Mutations in a minibinder against a gammaproteobacterial phage repressor

The target is a phage repressor from Gammaproteobacteria.

Target sequence: MYRVEVLDVSASAGTGHIQGSDVIDVIHAIEYNSDQALTLFGGRTSSGVKVINVRGDSMASTIEAGDLIFVDVNVNEFDGDGIYVFGFDGKVYVKRLQMIPDQLLVISDNPKYREWNITKENEHRFYVYGKVLISQSQSFKRHG

Starting binder sequence: SSGGKMRVILKMSPEKYELFKPYLKKYKPERDKDGNIVITFEATLRELSKLARPIEEEEKLKV

Here is the predicted structure of the unmutated complex.
């Protein structure tokens, strides 16, 4: 079995209070068989992959509240454009990072949220926890 | 294919277990050494999602 454990930090993606009827809030670990794990995670060791439950909406519609995200925690710095779990001033974020000359853009895929940036002036406040590999959404849709 | 099930491990305080208990009745809870309630089951992602939503969806459908 390939065991993916929950990431030790809470991700804050604009999360409000969450009702207690959602079983996803209490997930501790998910185990996959070897064939599933190879398909999902490639050759990564299980200790290098963590799972987190996203409760905010700042990355909607790319990542919806209630989605599971799987994070490569061996990525400890910017490693190409993509979605990251990072710290800034002790708070945890899940955002898209994009490199442009002399700065990293911090992008919320939900347009209700302003983009901001990481520059030489503020980079000492910035810490990467990992890079998001996969999101798994609920497949249920509301019809009304 | 039969490959779609994953083993899901839930872990929660006894207080939080009481909150989720109506949705978890069919599973046998166990306690770990720290006093947490641990529940392990096999599910597809779709089956896990049904646990999260059944009461709200049923209420809306009946209206």
């Amino acid at each position: 079995m390939y065991r993916v454990e929950v990431l030790d930090v809470s991700a804050s993606a604009g999360t409000g209070h969450i009702q207690g009827s959602d079983v996803i809030d209490v997930i501790h670990a998910i185990e996959y068989n070897s064939d599933q794990a190879l398909t999902l995670f490639g050759g990564r060791t299980s200790s290098g992959v963590k799972v987190i439950n996203v409760r905010g909406d700042s990355m909607a519609s790319t990542i919806e509240a209630g989605d599971l995200i799987f994070v490569d925690v061996n990525v400890n710095e910017f490693d190409g454009d993509g979605i990251y779990v990072f710290g800034f001033d002790g708070k945890v974020y899940v955002k898209r990072l994009q490199m442009i000359p002399d700065q990293l853009l911090v992008i919320s895929d939900n347009p209700k949220y302003r983009e901001w940036n990481i520059t030489k002036e503020n980079e000492h406040r910035f810490y990467v926890y990992g890079k998001v590999l996969i999101s798994q959404s609920q497949s249920f849709k509301r019809h009304g | 294919s039969s490959g779609g099930k994953m083993r899901v491990i839930l872990k929660m305080s006894p207080e939080k277990y009481e909150l989720f208990k109506p949705y978890l009745k069919k599973y046998k809870p166990e306690r770990d050494k720290d006093g947490n309630i641990v529940i392990t089951f096999e599910a597809t992602l779709r089956e896990l999602s049904k646990l999260a939503r059944p009461i709200e969806e049923e209420e809306k459908l009946k209206v």

All structures and binding effects here are computed predictions, not experimental measurements.

1. Predicted binding deteriorates sharply after L51D, R53T and K60R, so the starting design remains the template for further mutations. In its second helix, L51 lies against target V23, R53 rests on target F140, and K60 sits near the like charge of target R142. The mutant cannot be placed reliably, so its contacts are unknown. A charged aspartate facing valine is a plausible cost, but the mutations are not tested separately.

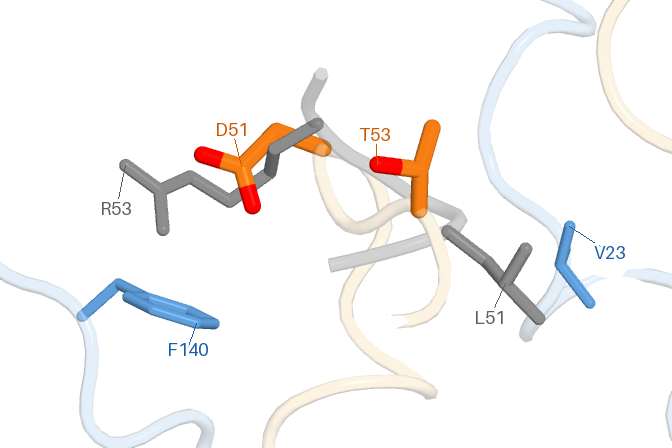
L51D and R53T overlaid on the template's pose near target V23 and F140, with old side chains gray, new ones orange and target residues blue. Here and below, any dashes link polar atoms that lie close in one sampled model; the description keeps to bonds found in a majority of the models.

2. With A52L, R53Q and E57F, the binder is predicted to hold the target about as firmly, and the template stays. Binder A52 only grazes target D22, whereas leucine reaches target I27. Glutamine at 53 gives up target F140, and position 57 makes no lasting contact either way. The pose shifts and loses some contacts elsewhere, so gains and losses may cancel.

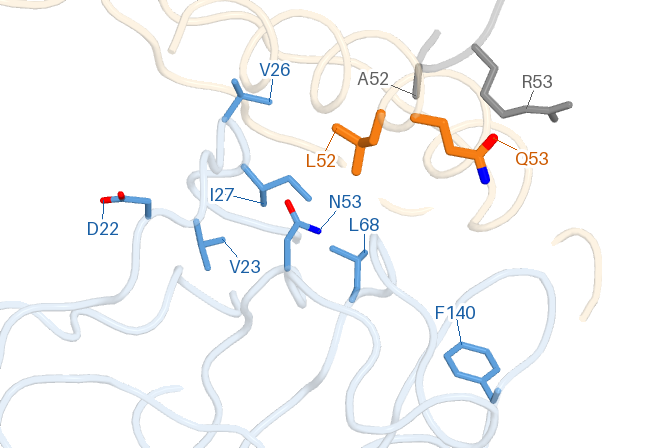
A52L and R53Q with target D22, V23, V26, I27, N53, L68 and F140.

3. The S49G mutant is predicted to associate about as readily as the template and is not kept. Serine hydrogen-bonds to target Q138 and lies against it and target F140, while glycine only brushes both. Binder L48 now meets target Q138, which may offset the lost bond.

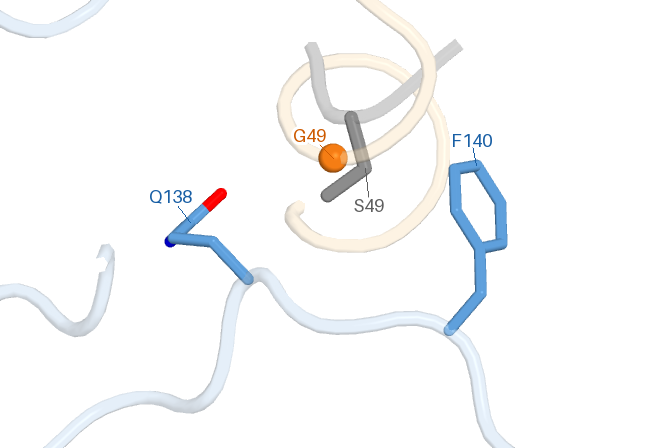
S49G with target Q138 and F140.

4. V8A, as modeled, impairs binding and is dropped. This valine in the binder's first strand lightly touches target I27 and A29. Alanine keeps only the touch on A29, and the pose moves. Such faint contacts explain little; the branched valine may instead support the strand, since it favors that conformation more than alanine does.

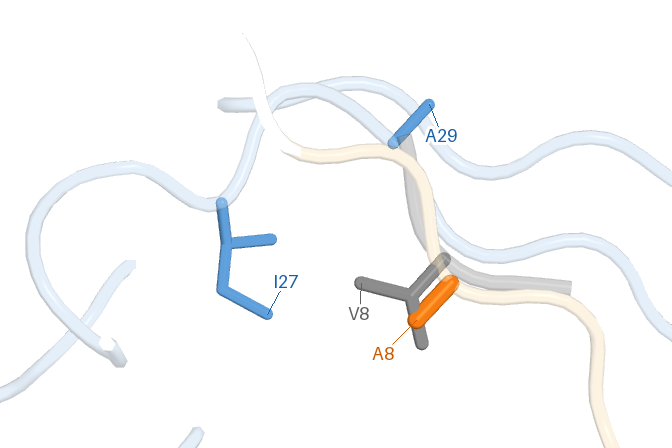
V8A with target I27 and A29.

5. With S49G and A52M together, binding is expected to increase, and this mutant becomes the template. Methionine extends from the second helix to target V26 and I27, where alanine only skimmed target D22. Glycine again forfeits the bond to target Q138. In the shifted pose, binder E56 gains target I24, while binder M12 and K16 leave target V26. Since S49G alone is neutral, the gain probably comes from methionine covering this hydrophobic patch. Its flexible chain may fit better than the leucine of mutant 2, though that came with other mutations.

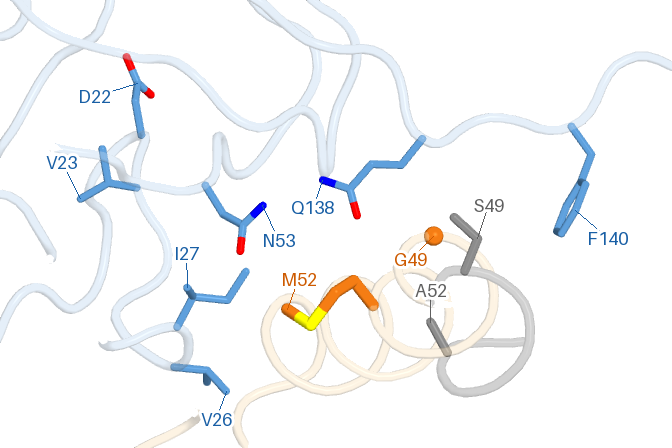
A52M and S49G with target D22, V23, V26, I27, N53, Q138 and F140.

6. The binder bearing R7E, K16E, E59R and K62I is predicted to engage far less tightly than the template and is discarded. Binder R7 and K16 form salt bridges with target E31 and D25, respectively. Glutamates turn both into like-charge pairs, although the backbone bond at 7 survives. Position 59 trades a salt bridge with target R55 for one with target D25, and 62 loses a faint touch on target Q19. Repulsion at 7 and 16 is the likeliest cause.

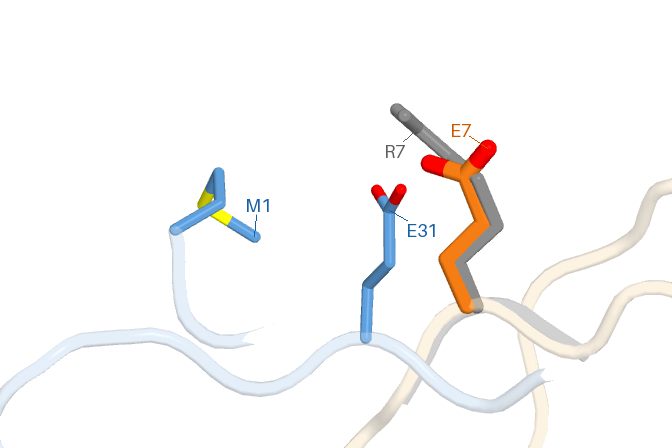
R7E with target M1 and E31.

7. Computed binding deteriorates after S1E, K50Y and I55V, and the template stands. Binder positions 1 and 55 lose their slight contacts with target N33 and V26, and tyrosine at 50 only grazes target F140, on which lysine rested. The pose shifts, moving binder M52 from target I27 to I24. That displacement may matter more than the local losses, but it cannot be traced to one mutation.

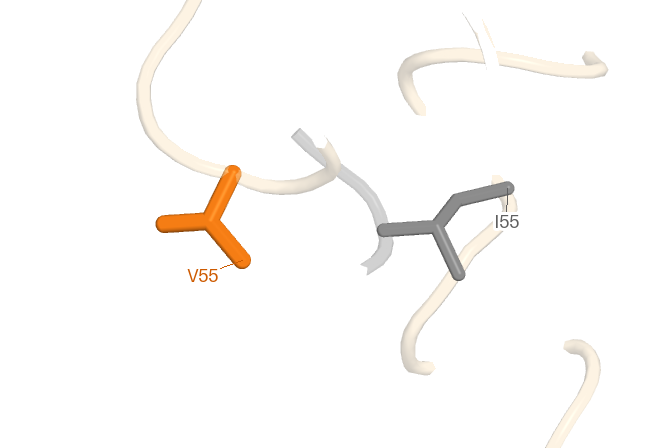
I55V, with the template overlaid on the mutant's pose and no target residue near enough to draw.

8. With L48Q, I55V and E56Y, the binder is predicted to hold the target less firmly, and none is kept. Binder E56 lies against target I24 and hydrogen-bonds to the backbone of target G56; tyrosine exchanges both for contact with target G66. Position 48 becomes polar while still skirting hydrophobic target I27 and L68, and 55 still brushes target V26. Binder M52 again loses target I27, which may contribute.

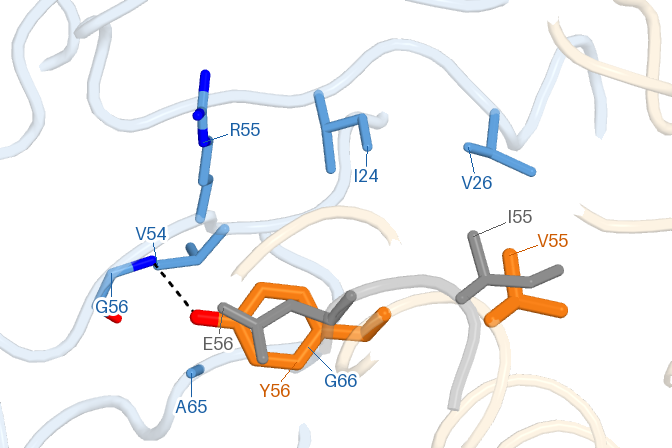
E56Y and I55V with target I24, V26, V54, R55, G56, A65 and G66.

9. The M6R mutant is predicted to associate far less readily than the template and is rejected. In the first strand, methionine nestles against target I30 and Y32, and arginine meets the same residues. The contacts alone therefore do not explain the drop. The likely cost is placing a charged group, which prefers water, on a hydrophobic surface.

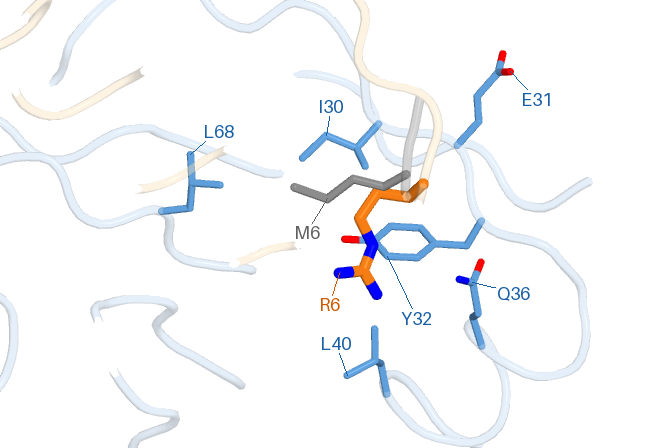
M6R with target I30, E31, Y32, Q36, L40 and L68.

10. Modeled together, K5N, M6Y and L48T appear to impair binding, so the template is unchanged. Position 5 keeps its backbone bond to target Q36. Tyrosine at 6 retains target I30 and Y32 and adds a hydrogen bond to target Q136, while threonine at 48 withdraws from target I27 and L68. The pose shifts, parting binder L45 from target Q138 and binder E56 from target I24. A bulky ring at 6 or the loss of leucine at 48 may outweigh the new bond.

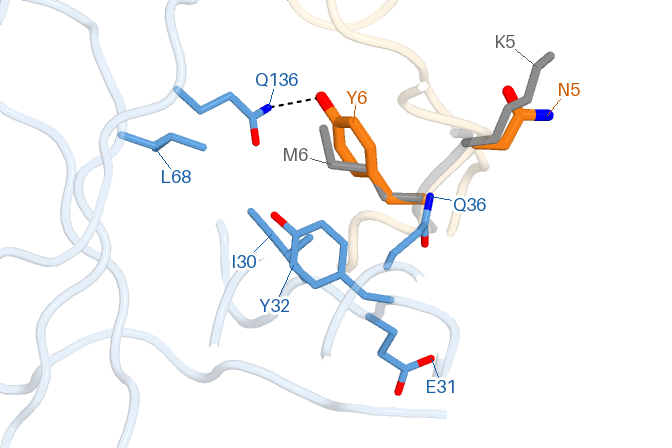
M6Y and K5N with target I30, E31, Y32, Q36, L68 and Q136.

11. With M52Q, binding is expected to decrease relative to the template, so methionine stays. Glutamine leaves target V26 and I27 for target I24, and the pose shifts so that binder M12 and K16 return to target V26. The two side chains are similar in length, which suggests that this site rewards methionine's nonpolar character and that reach alone is not enough.

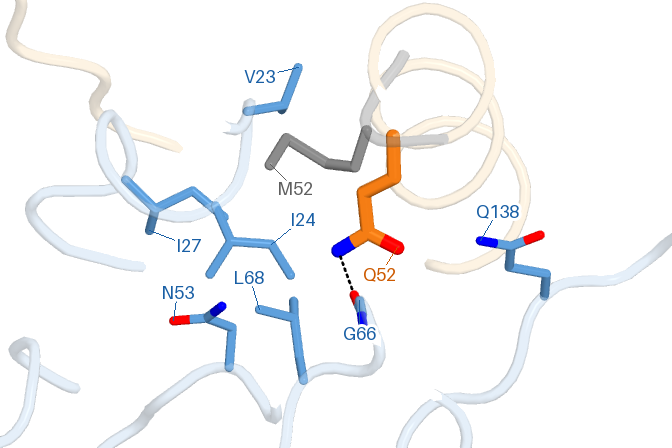
M52Q with target V23, I24, I27, N53, G66, L68 and Q138.

12. The binder bearing L10R, F20M, L48K and E56Q is computed to engage far less tightly and is set aside. In the template, binder L10 covers target V26 and I27, binder F20 adjoins target V26, and binder L48 borders target I27 and L68. Binder E56 meets target I24 and G56. No dependable pose emerges for the mutant, but the new charges at 10 and 48 plausibly disrupt this hydrophobic cluster or the binder's own fold.

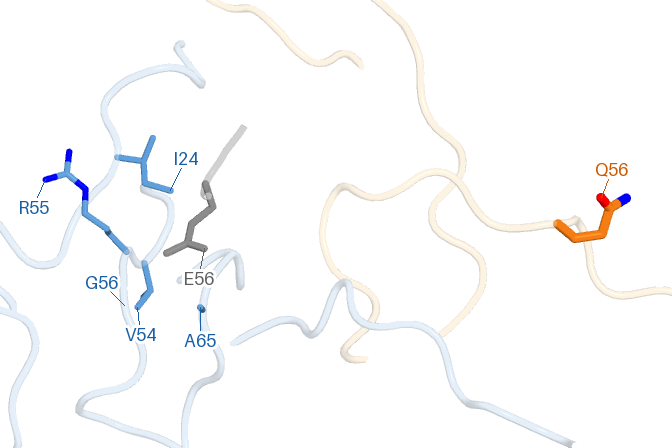
E56Q overlaid on the template's pose, with target I24, V54, R55, G56 and A65.

13. Predicted binding remains comparable after K50E, and the template is retained. Lysine's contact with target F140 disappears, and glutamate finds no stable partner, while binder G4 gains a backbone hydrogen bond to target Q36. Tolerance of a charge reversal suggests that position 50 contributes little in this pose.

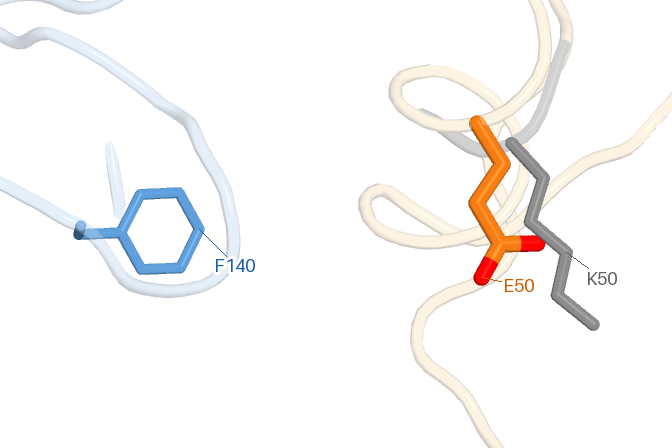
K50E with target F140.

14. With L45P, R53K and E56T, the binder is predicted to hold the target more firmly, making this the new template. Leucine at 45 runs along target Q136, S137 and Q138, whereas proline meets target Q136 and F140. Position 53, previously free, now brushes target A65 and G66. Threonine at 56 keeps target I24 and swaps the bond to target G56 for contact with target G66. A short, uncharged side chain may suit these target loops, though no mutation is isolated.

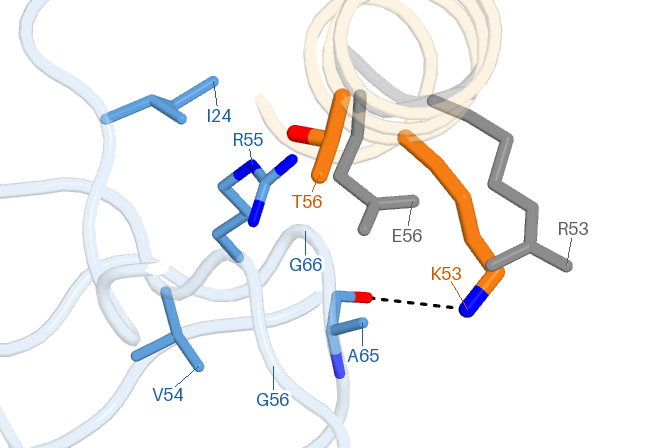
E56T and R53K with target I24, V54, R55, G56, A65 and G66.

15. The E59Y mutant is predicted to associate more readily and becomes the template. Glutamate, late in the second helix, touches target I24 and forms a salt bridge with target R55. Tyrosine lies against target I24, V26 and R55 and hydrogen-bonds to target D25. Its ring and hydroxyl seem to suit this mixed surface well enough to repay the lost bridge, and removing a negative charge near target D25 may also help.

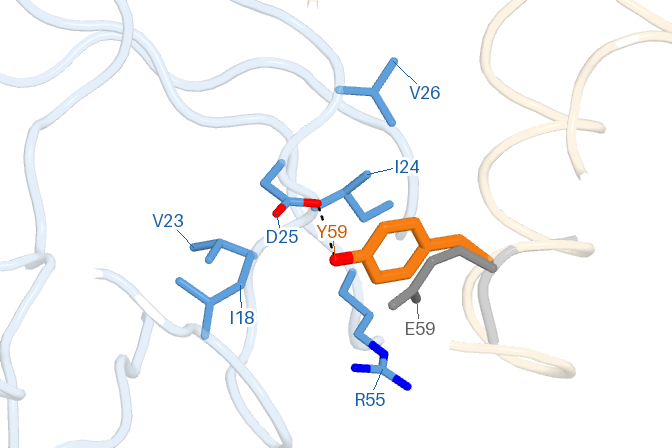
E59Y with target I18, V23, I24, D25, V26 and R55.

16. Modeled together, M6I, K50E, K60N and V63Q appear to enhance binding, and all pass into the template. Isoleucine at 6 preserves the hydrophobic contact with target I30 and Y32. Lysine at 60 simply rests on target R55, whereas asparagine also hydrogen-bonds to its backbone and side chain. Position 50 gains target Q138, and 63 moves its light touch from target R55 to Q19. The bonds from binder N60 are an attractive explanation, but the credit cannot be divided.

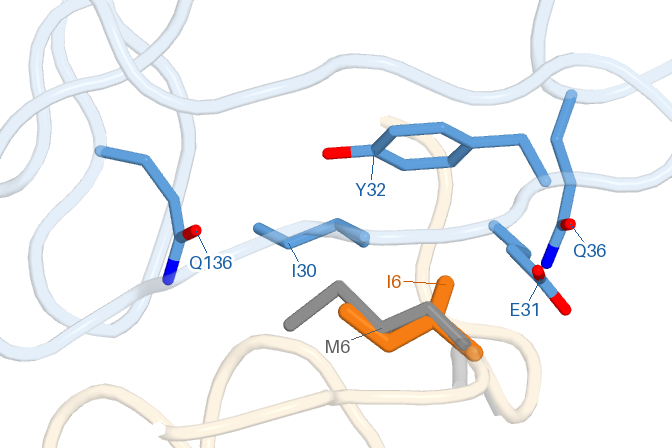
M6I with target I30, E31, Y32, Q36 and Q136.

17. With G4A, K5L and R46K, binding is expected to stay about level, and the template is kept. Alanine at 4 settles more closely against target Q36, but position 5 loses its backbone bond to that residue, perhaps an even trade. Position 46 swaps a glancing contact with target Q138 for similar ones with target Q136 and S139.

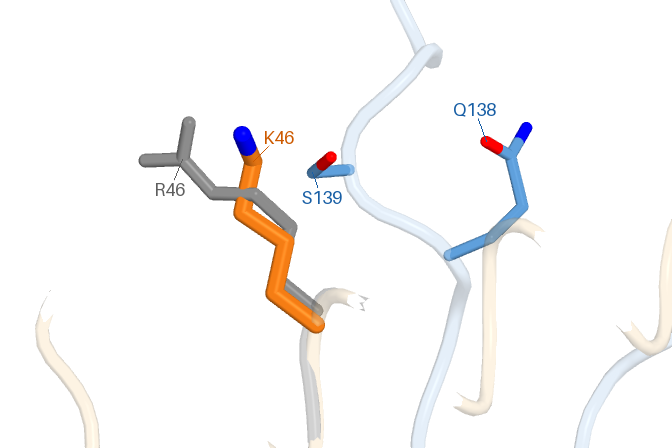
R46K with target Q138 and S139.

The best design is mutant 16, predicted to bind far better than the start. It carries M6I, L45P, S49G, K50E, A52M, R53K, E56T, E59Y, K60N and V63Q.

Final binder sequence: SSGGKIRVILKMSPEKYELFKPYLKKYKPERDKDGNIVITFEATPRELGELMKPITEEYNLKQ

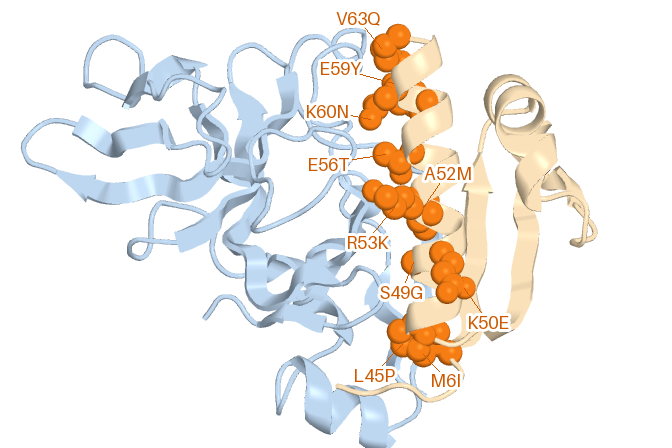
The final complex, with the target pale blue, the binder pale orange and side chains that differ from the start as orange spheres.

The predictions favor a binder whose first strand pairs, through the backbone of positions 7, 9 and 11, with the target stretch from V26 to E31. Position 6 is best nonpolar, as methionine or isoleucine, against target I30 and Y32, and valine is preferred to alanine at 8. Binder L10, F20, L48 and M52 cover the hydrophobic patch around target V26, I27 and L68, with the clearest evidence for methionine at 52. Positive side chains at 7 and 16 appear to suit target E31 and D25.

Around target R55, the favored second helix has tyrosine at 59 and, less certainly, a small threonine at 56 and a hydrogen-bonding asparagine at 60. Positions 49 and 50 tolerate change. The predictions argue against arginine at 6 and glutamine at 52 and, from combined mutants only, against acids at 7 and 16 and polar or charged residues at 10, 48 and 51.